Biochemist: A tryptophan sits beside tyrosines on a helical face of our target, a bacterial transcription elongation factor GreA/GreB N-terminal domain-containing protein.

The target sequence is: MREIQTKAQKLRDLKKRLKELEEVKLKEALAKYGQAYQESTSNWNENAAWELADEEVSVLRAMITGIKTEIKNLKHPPSPAPTNDPPSGENSK

The starting 88-residue minibinder is: SAIKESLLRNLRRAEKELDDVIKNFPGLDARDLRVLLQIYQVLSDAVQDFVLEDDEEDEEDEESMAKFIKDVMPYFENMLRPVIKKAQ

How do they meet?

Structural biologist: Every structure and binding effect here is predicted rather than measured. Binder helix 2 lies against that tryptophan, W50, and the target's Y33 and Y37, while helix 3 follows the target's L26, K27 and L30. Each mutant is built on, and compared with, the best design so far, the incumbent.

Biochemist: Binder M79, in helix 3, rests against target G34 and Y37. Is M79V harmful or helpful?

Structural biologist: Neither, the predictions suggest, so the incumbent stays. Valine keeps target Y37 but loses G34. A smaller hydrophobic side chain seems sufficient here.

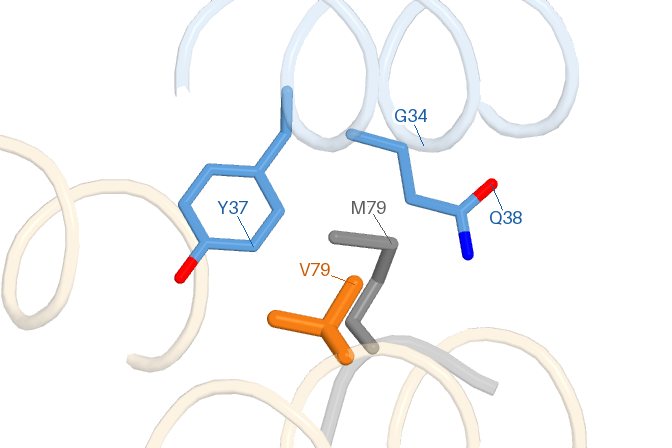
M79V beside target G34, Y37 and Q38, with the old side chain gray, the new one orange and target residues blue. Here and below, any dashes link polar atoms that lie close in one sampled model; the text follows the consensus of the predictions, so the two can differ.

Biochemist: In helix 2, binder Q38 contacts target Y33 and V57 and hydrogen-bonds to D54, S58 and R61, while binder V42 meets target L26, L30 and R61. Is Q38F/V42Q likely to strengthen binding?

Structural biologist: No, it is predicted to weaken it greatly. No reliable bound arrangement emerges. Removing hydrogen bonds and putting an amide among leucines could both hurt.

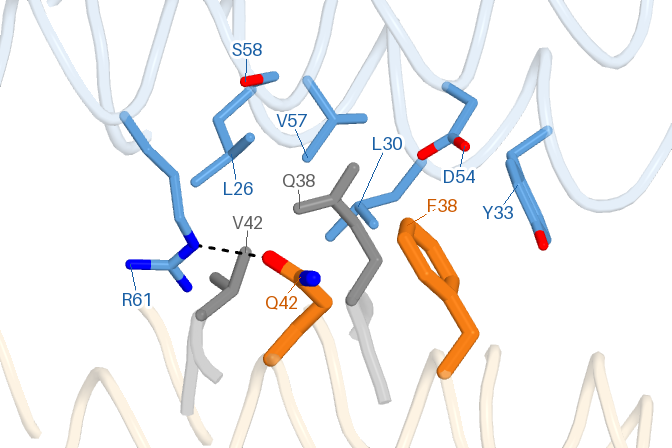
Q38F/V42Q with target L26, L30, Y33, D54, S58 and R61.

Biochemist: Weaker or stronger: the binder with Q38H alone, replacing that hydrogen-bonding glutamine?

Structural biologist: Much weaker, by prediction. Histidine still bonds to target D54 and S58, but loses R61 and the D54 backbone. A rigid ring probably cannot reproduce glutamine's geometry.

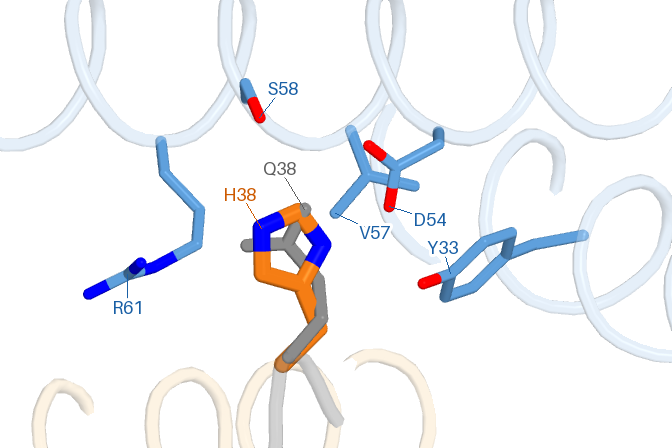
Q38H with target Y33, D54, V57, S58 and R61.

Biochemist: In helix 3, binder F68 lies against target E22 and L26, and binder D71 forms a salt bridge with target K27. Is F68N/D71Q harmful or helpful?

Structural biologist: Harmful, in the model. The asparagine hydrogen-bonds to target E22, but the glutamine only grazes E23 and K27, and packing against L26 and L30 thins. Either swap could be responsible.

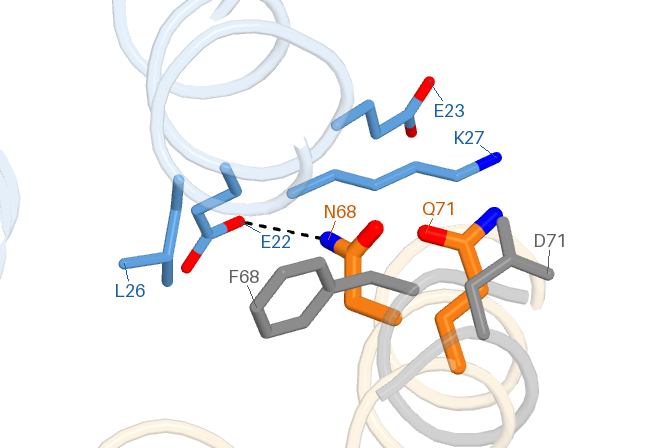
F68N/D71Q with target E22, E23, L26 and K27.

Biochemist: In helix 2, binder R34 pairs with target D54, leans on W50 and makes a backbone hydrogen bond to Y33, which binder I39 also touches. Is R34Q/I39R likely to strengthen binding?

Structural biologist: No, predicted binding is far weaker. The binder cannot be placed with confidence. Possible causes are the removed salt bridge and a new charge in a largely nonpolar patch.

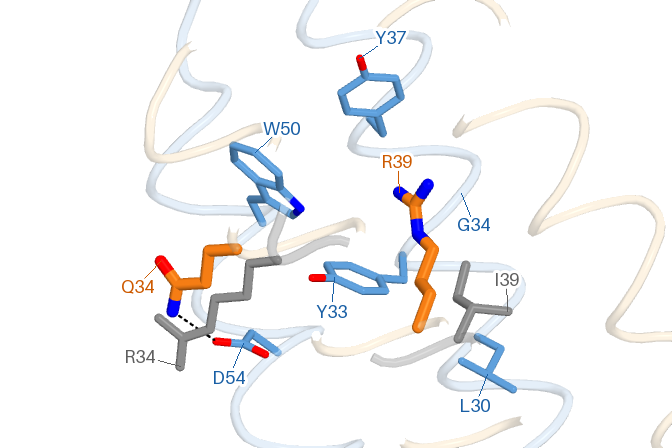
R34Q/I39R with target L30, Y33, Y37, W50 and D54.

Biochemist: Weaker or stronger: the binder with R34N/Q38H, replacing both residues that hold target D54?

Structural biologist: Far weaker, as computed, with no trustworthy placement. Q38H already does badly alone, so the asparagine's share is unclear.

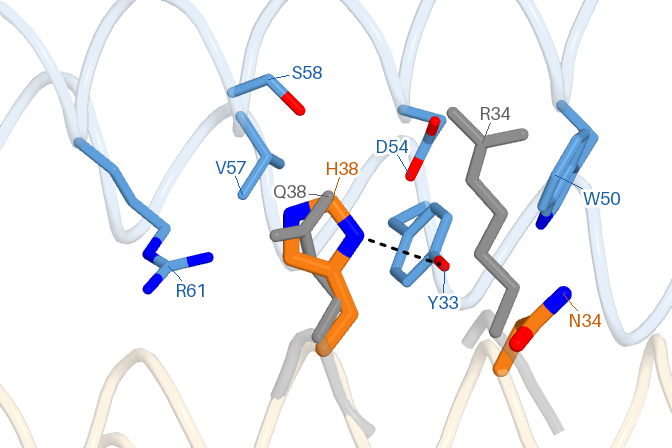
R34N/Q38H with target Y33, W50, D54, S58 and R61.

Biochemist: Binder E57, in a loop, forms a salt bridge with target K75. Is E57L harmful or helpful?

Structural biologist: Neither, according to the model. Leucine only brushes that lysine. The bridge probably contributes little, as is common for charge pairs on flexible loops.

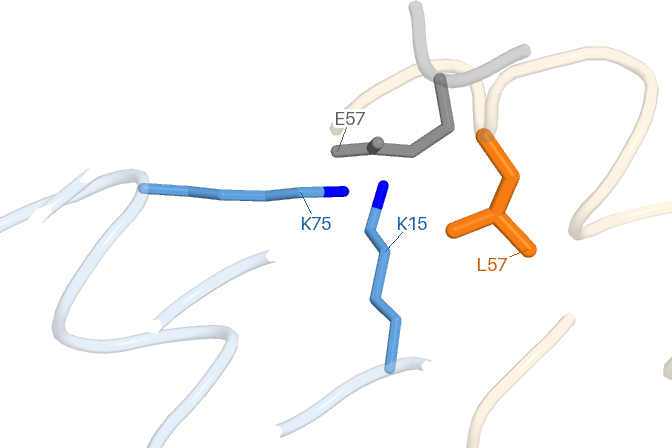
E57L with target K15 and K75.

Biochemist: Back to binder M79, over target G34 and Y37. Is M79E likely to strengthen binding?

Structural biologist: No, it is expected to weaken it. Glutamate loses target Y37 and merely skims G34, Q35 and Q38. Since valine keeps the tyrosine contact and is tolerated, this spot seems to prefer nonpolar side chains.

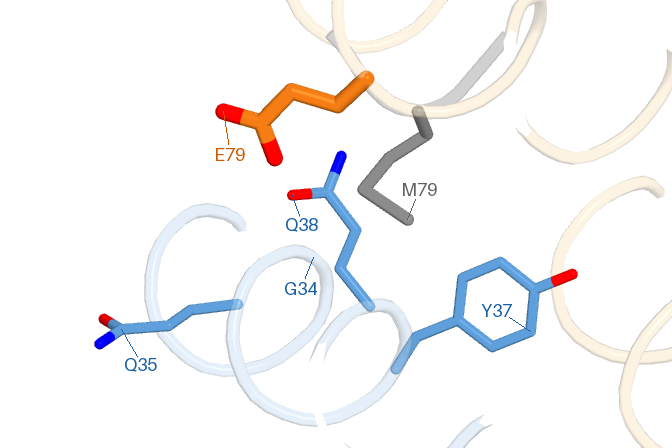
M79E with target G34, Q35, Y37 and Q38.

Biochemist: Binder D49, in helix 2, pairs with target K68. Weaker or stronger with D49A?

Structural biologist: Neither, by prediction. Alanine hardly reaches the lysine, and binder E57 loses its bridge to target K75. Both charge pairs look dispensable.

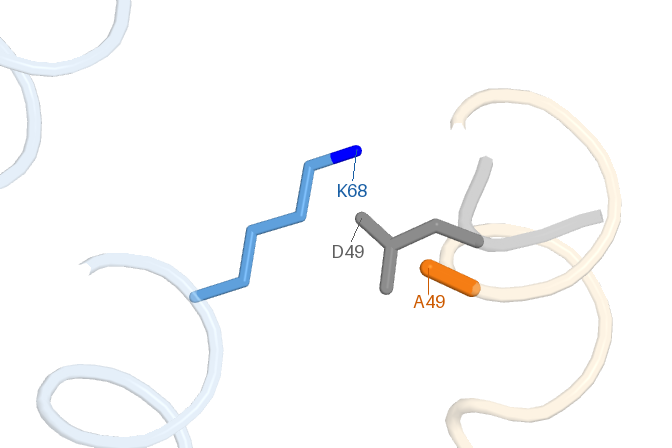
D49A with target K68.

Biochemist: Is Q38T/M79N harmful or helpful? It replaces the glutamine bonded to target D54, S58 and R61, and the methionine against target G34 and Y37.

Structural biologist: Very harmful, the model indicates, and it offers no dependable complex. Threonine may be too short for the glutamine's bonds, and asparagine too polar for the tyrosine, but this mutant cannot separate those effects.

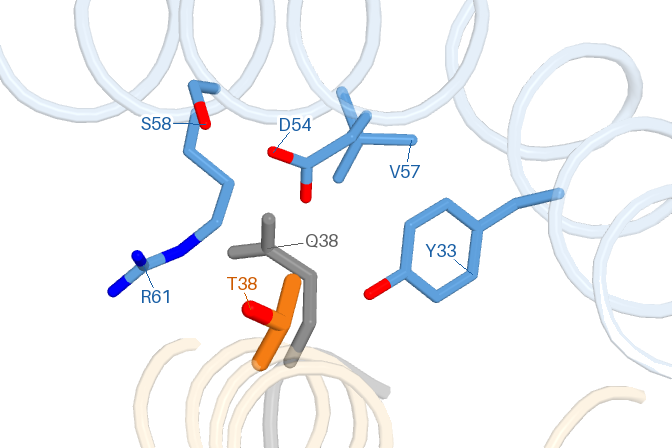
Q38T with target Y33, D54, V57, S58 and R61.

Biochemist: Is F68K likely to strengthen binding, replacing the binder's ring against target E22 and L26?

Structural biologist: No, the prediction is weaker binding. Lysine gains a salt bridge to target E22, but neither it nor binder V42 holds target L26. The mutant carrying F68N loses that packing too, so a polar bond seems a poor substitute for the ring's nonpolar bulk.

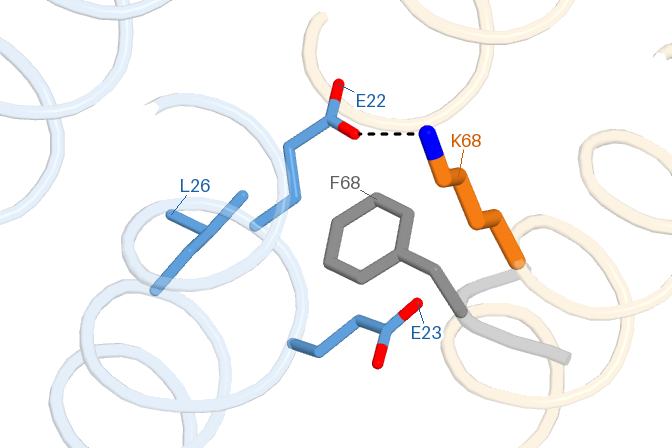
F68K with target E22, E23 and L26.

Biochemist: Binder V83, in helix 3, sits against target Y37. Weaker or stronger with V83Y?

Structural biologist: Much weaker, as modelled. The new ring scarcely meets target Y37, binder V35 loses that residue too, and binder Q38 loses its bond to the target D54 backbone. The extra bulk probably disturbs a close fit.

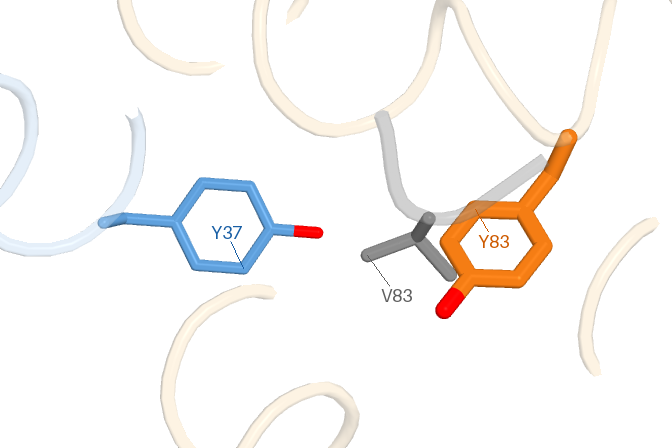
V83Y with target Y37, the old binder laid onto the new pose.

Biochemist: Binder N78, in helix 3, only grazes target Q38. Is N78E harmful or helpful?

Structural biologist: Neither, by prediction, so the starting design remains the incumbent. Glutamate finds no steady partner, suggesting a position on the fringe of the interface.

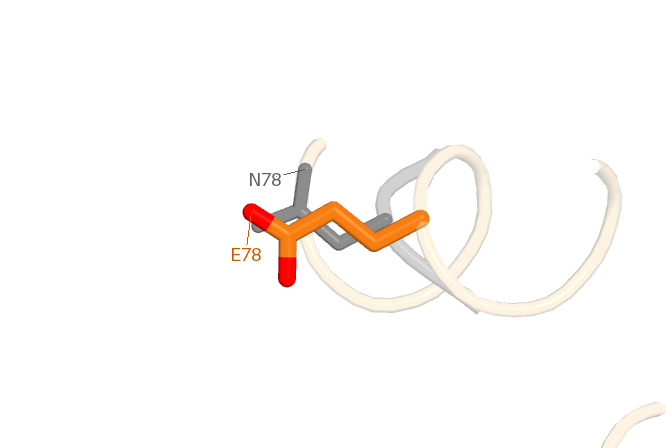
N78E, with no target residue close enough to draw.

Biochemist: Binder K86, also in helix 3, brushes target Y37 and T41. Is K86R likely to strengthen binding?

Structural biologist: Yes, the model expects so, and this mutant becomes the incumbent. Arginine settles against target T41. Its longer reach and broad guanidinium group may firm up a marginal contact while preserving the charge.

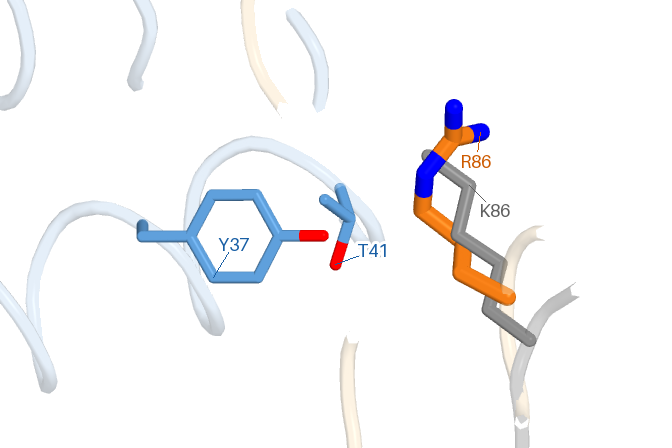
K86R with target Y37 and T41.

Biochemist: With K86R carried forward, binder R31 in helix 2 lies against target Y37, S40 and W50 and hydrogen-bonds to S40 and N47. Weaker or stronger with R31L?

Structural biologist: Weaker, as computed. Leucine keeps only target W50. Arginine probably suits this spot because it can lie along aromatic rings while its tip donates hydrogen bonds, which leucine cannot supply.

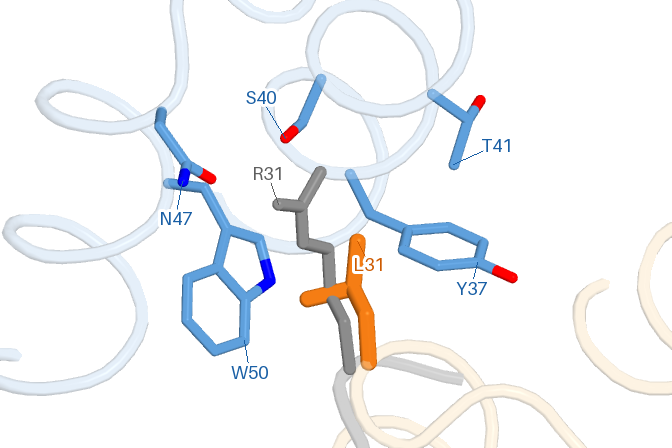
R31L with target Y37, S40, T41, N47 and W50.

Biochemist: The binder's own D54, in the loop, has no steady target contact in the incumbent. Is D54Y harmful or helpful?

Structural biologist: Harmful, the predictions say. Tyrosine finds no lasting partner either, but the binder shifts, gaining contacts around target L26 and A29 while binder R31 loses contacts with target S40 and W50. Nothing at the swapped position explains the shift.

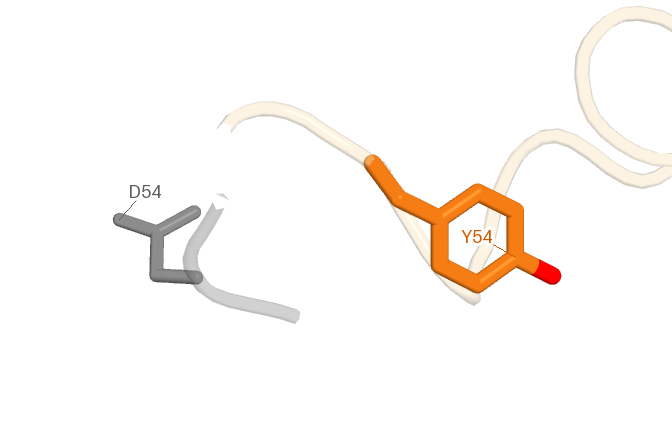
Binder D54Y, the old binder laid onto the new pose, with no target residue close enough to draw.

Biochemist: Binder Q38 bonds to target D54, S58 and R61, and both it and binder I39 touch target Y33. Is Q38T/I39F likely to strengthen binding?

Structural biologist: Yes, by prediction, and both swaps join K86R in the incumbent. Threonine gives up the old bonds and hydrogen-bonds to target Y33, while phenylalanine spreads over L30, Y33 and G34. Broader nonpolar packing may outweigh the lost polar network. Neither swap appears alone, and Q38T does very badly alongside M79N, so the credit belongs to the pair.

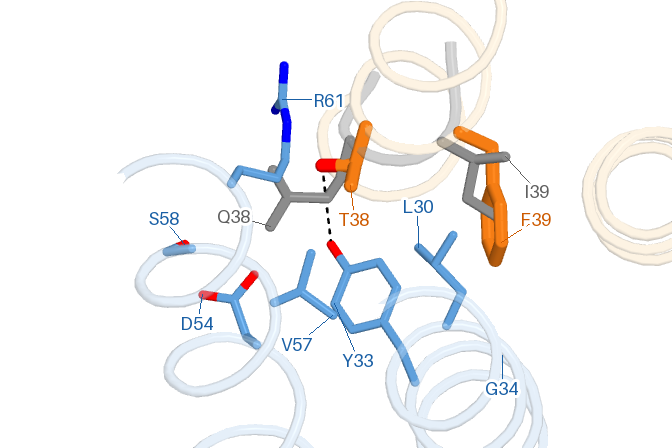
Q38T/I39F with target L30, Y33, G34, D54, S58 and R61.

Biochemist: Binder M65, in helix 3, lightly touches target E22 and E23. Weaker or stronger with M65K?

Structural biologist: Stronger, in the model, so it is carried forward. Lysine only skims target E23, and direct contacts don't explain the gain. A positive charge near those glutamates might help through longer-range attraction.

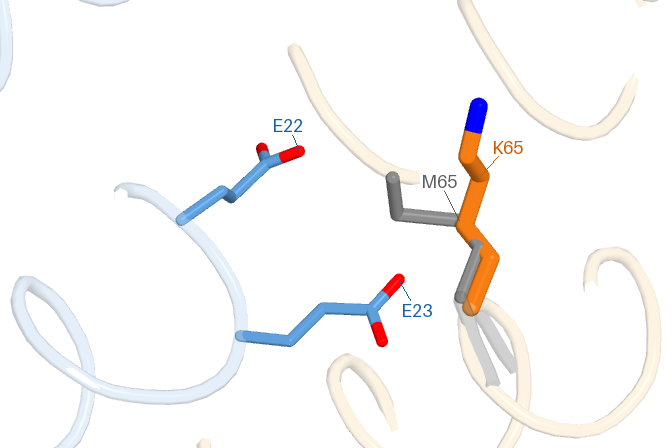
M65K with target E22 and E23.

Biochemist: Which design comes out best overall?

Structural biologist: The one carrying Q38T/I39F/M65K/K86R. It is predicted to bind far better than the start, with a confidently modelled interface.

Its sequence is: SAIKESLLRNLRRAEKELDDVIKNFPGLDARDLRVLLTFYQVLSDAVQDFVLEDDEEDEEDEESKAKFIKDVMPYFENMLRPVIKRAQ

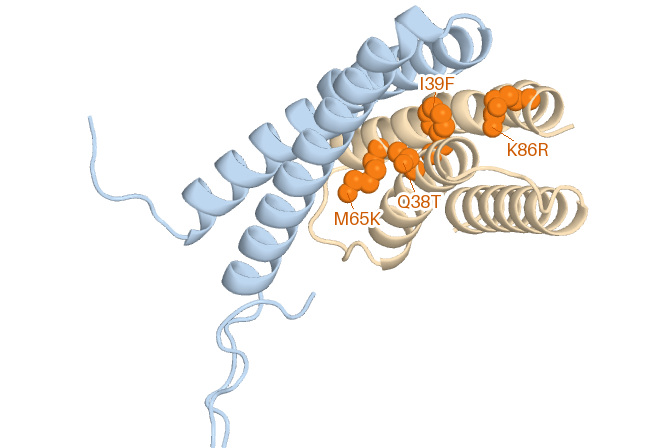
The whole final complex, with the target pale blue, the binder pale orange and side chains that differ from the start as orange spheres.

Biochemist: What does this target want from a binder?

Structural biologist: The predictions favor close nonpolar packing along target L26, L30, Y33 and Y37. On binder helix 2, that means phenylalanine at 39 paired with hydrogen-bonding threonine at 38, flanked by V35 and V42. On helix 3, they favor phenylalanine at 68, methionine or valine at 79, and compact valine at 83.

Around that core, they favor arginine at binder 31, reaching target W50, S40 and N47, arginine at 86 against target T41, and lysine at 65 near target E23. Binder R34 and D71 keep salt bridges to target D54 and K27, though no single swap isolates their value. The bridges from binder D49 and E57 appear to matter little.

The predictions argue against polar replacements at binder 68 and 79, a bulky ring at 83, leucine at 31 and tyrosine at loop position 54. They also disfavor disturbing the hydrogen bonds at binder 38, except where new packing around target Y33 comes with the change.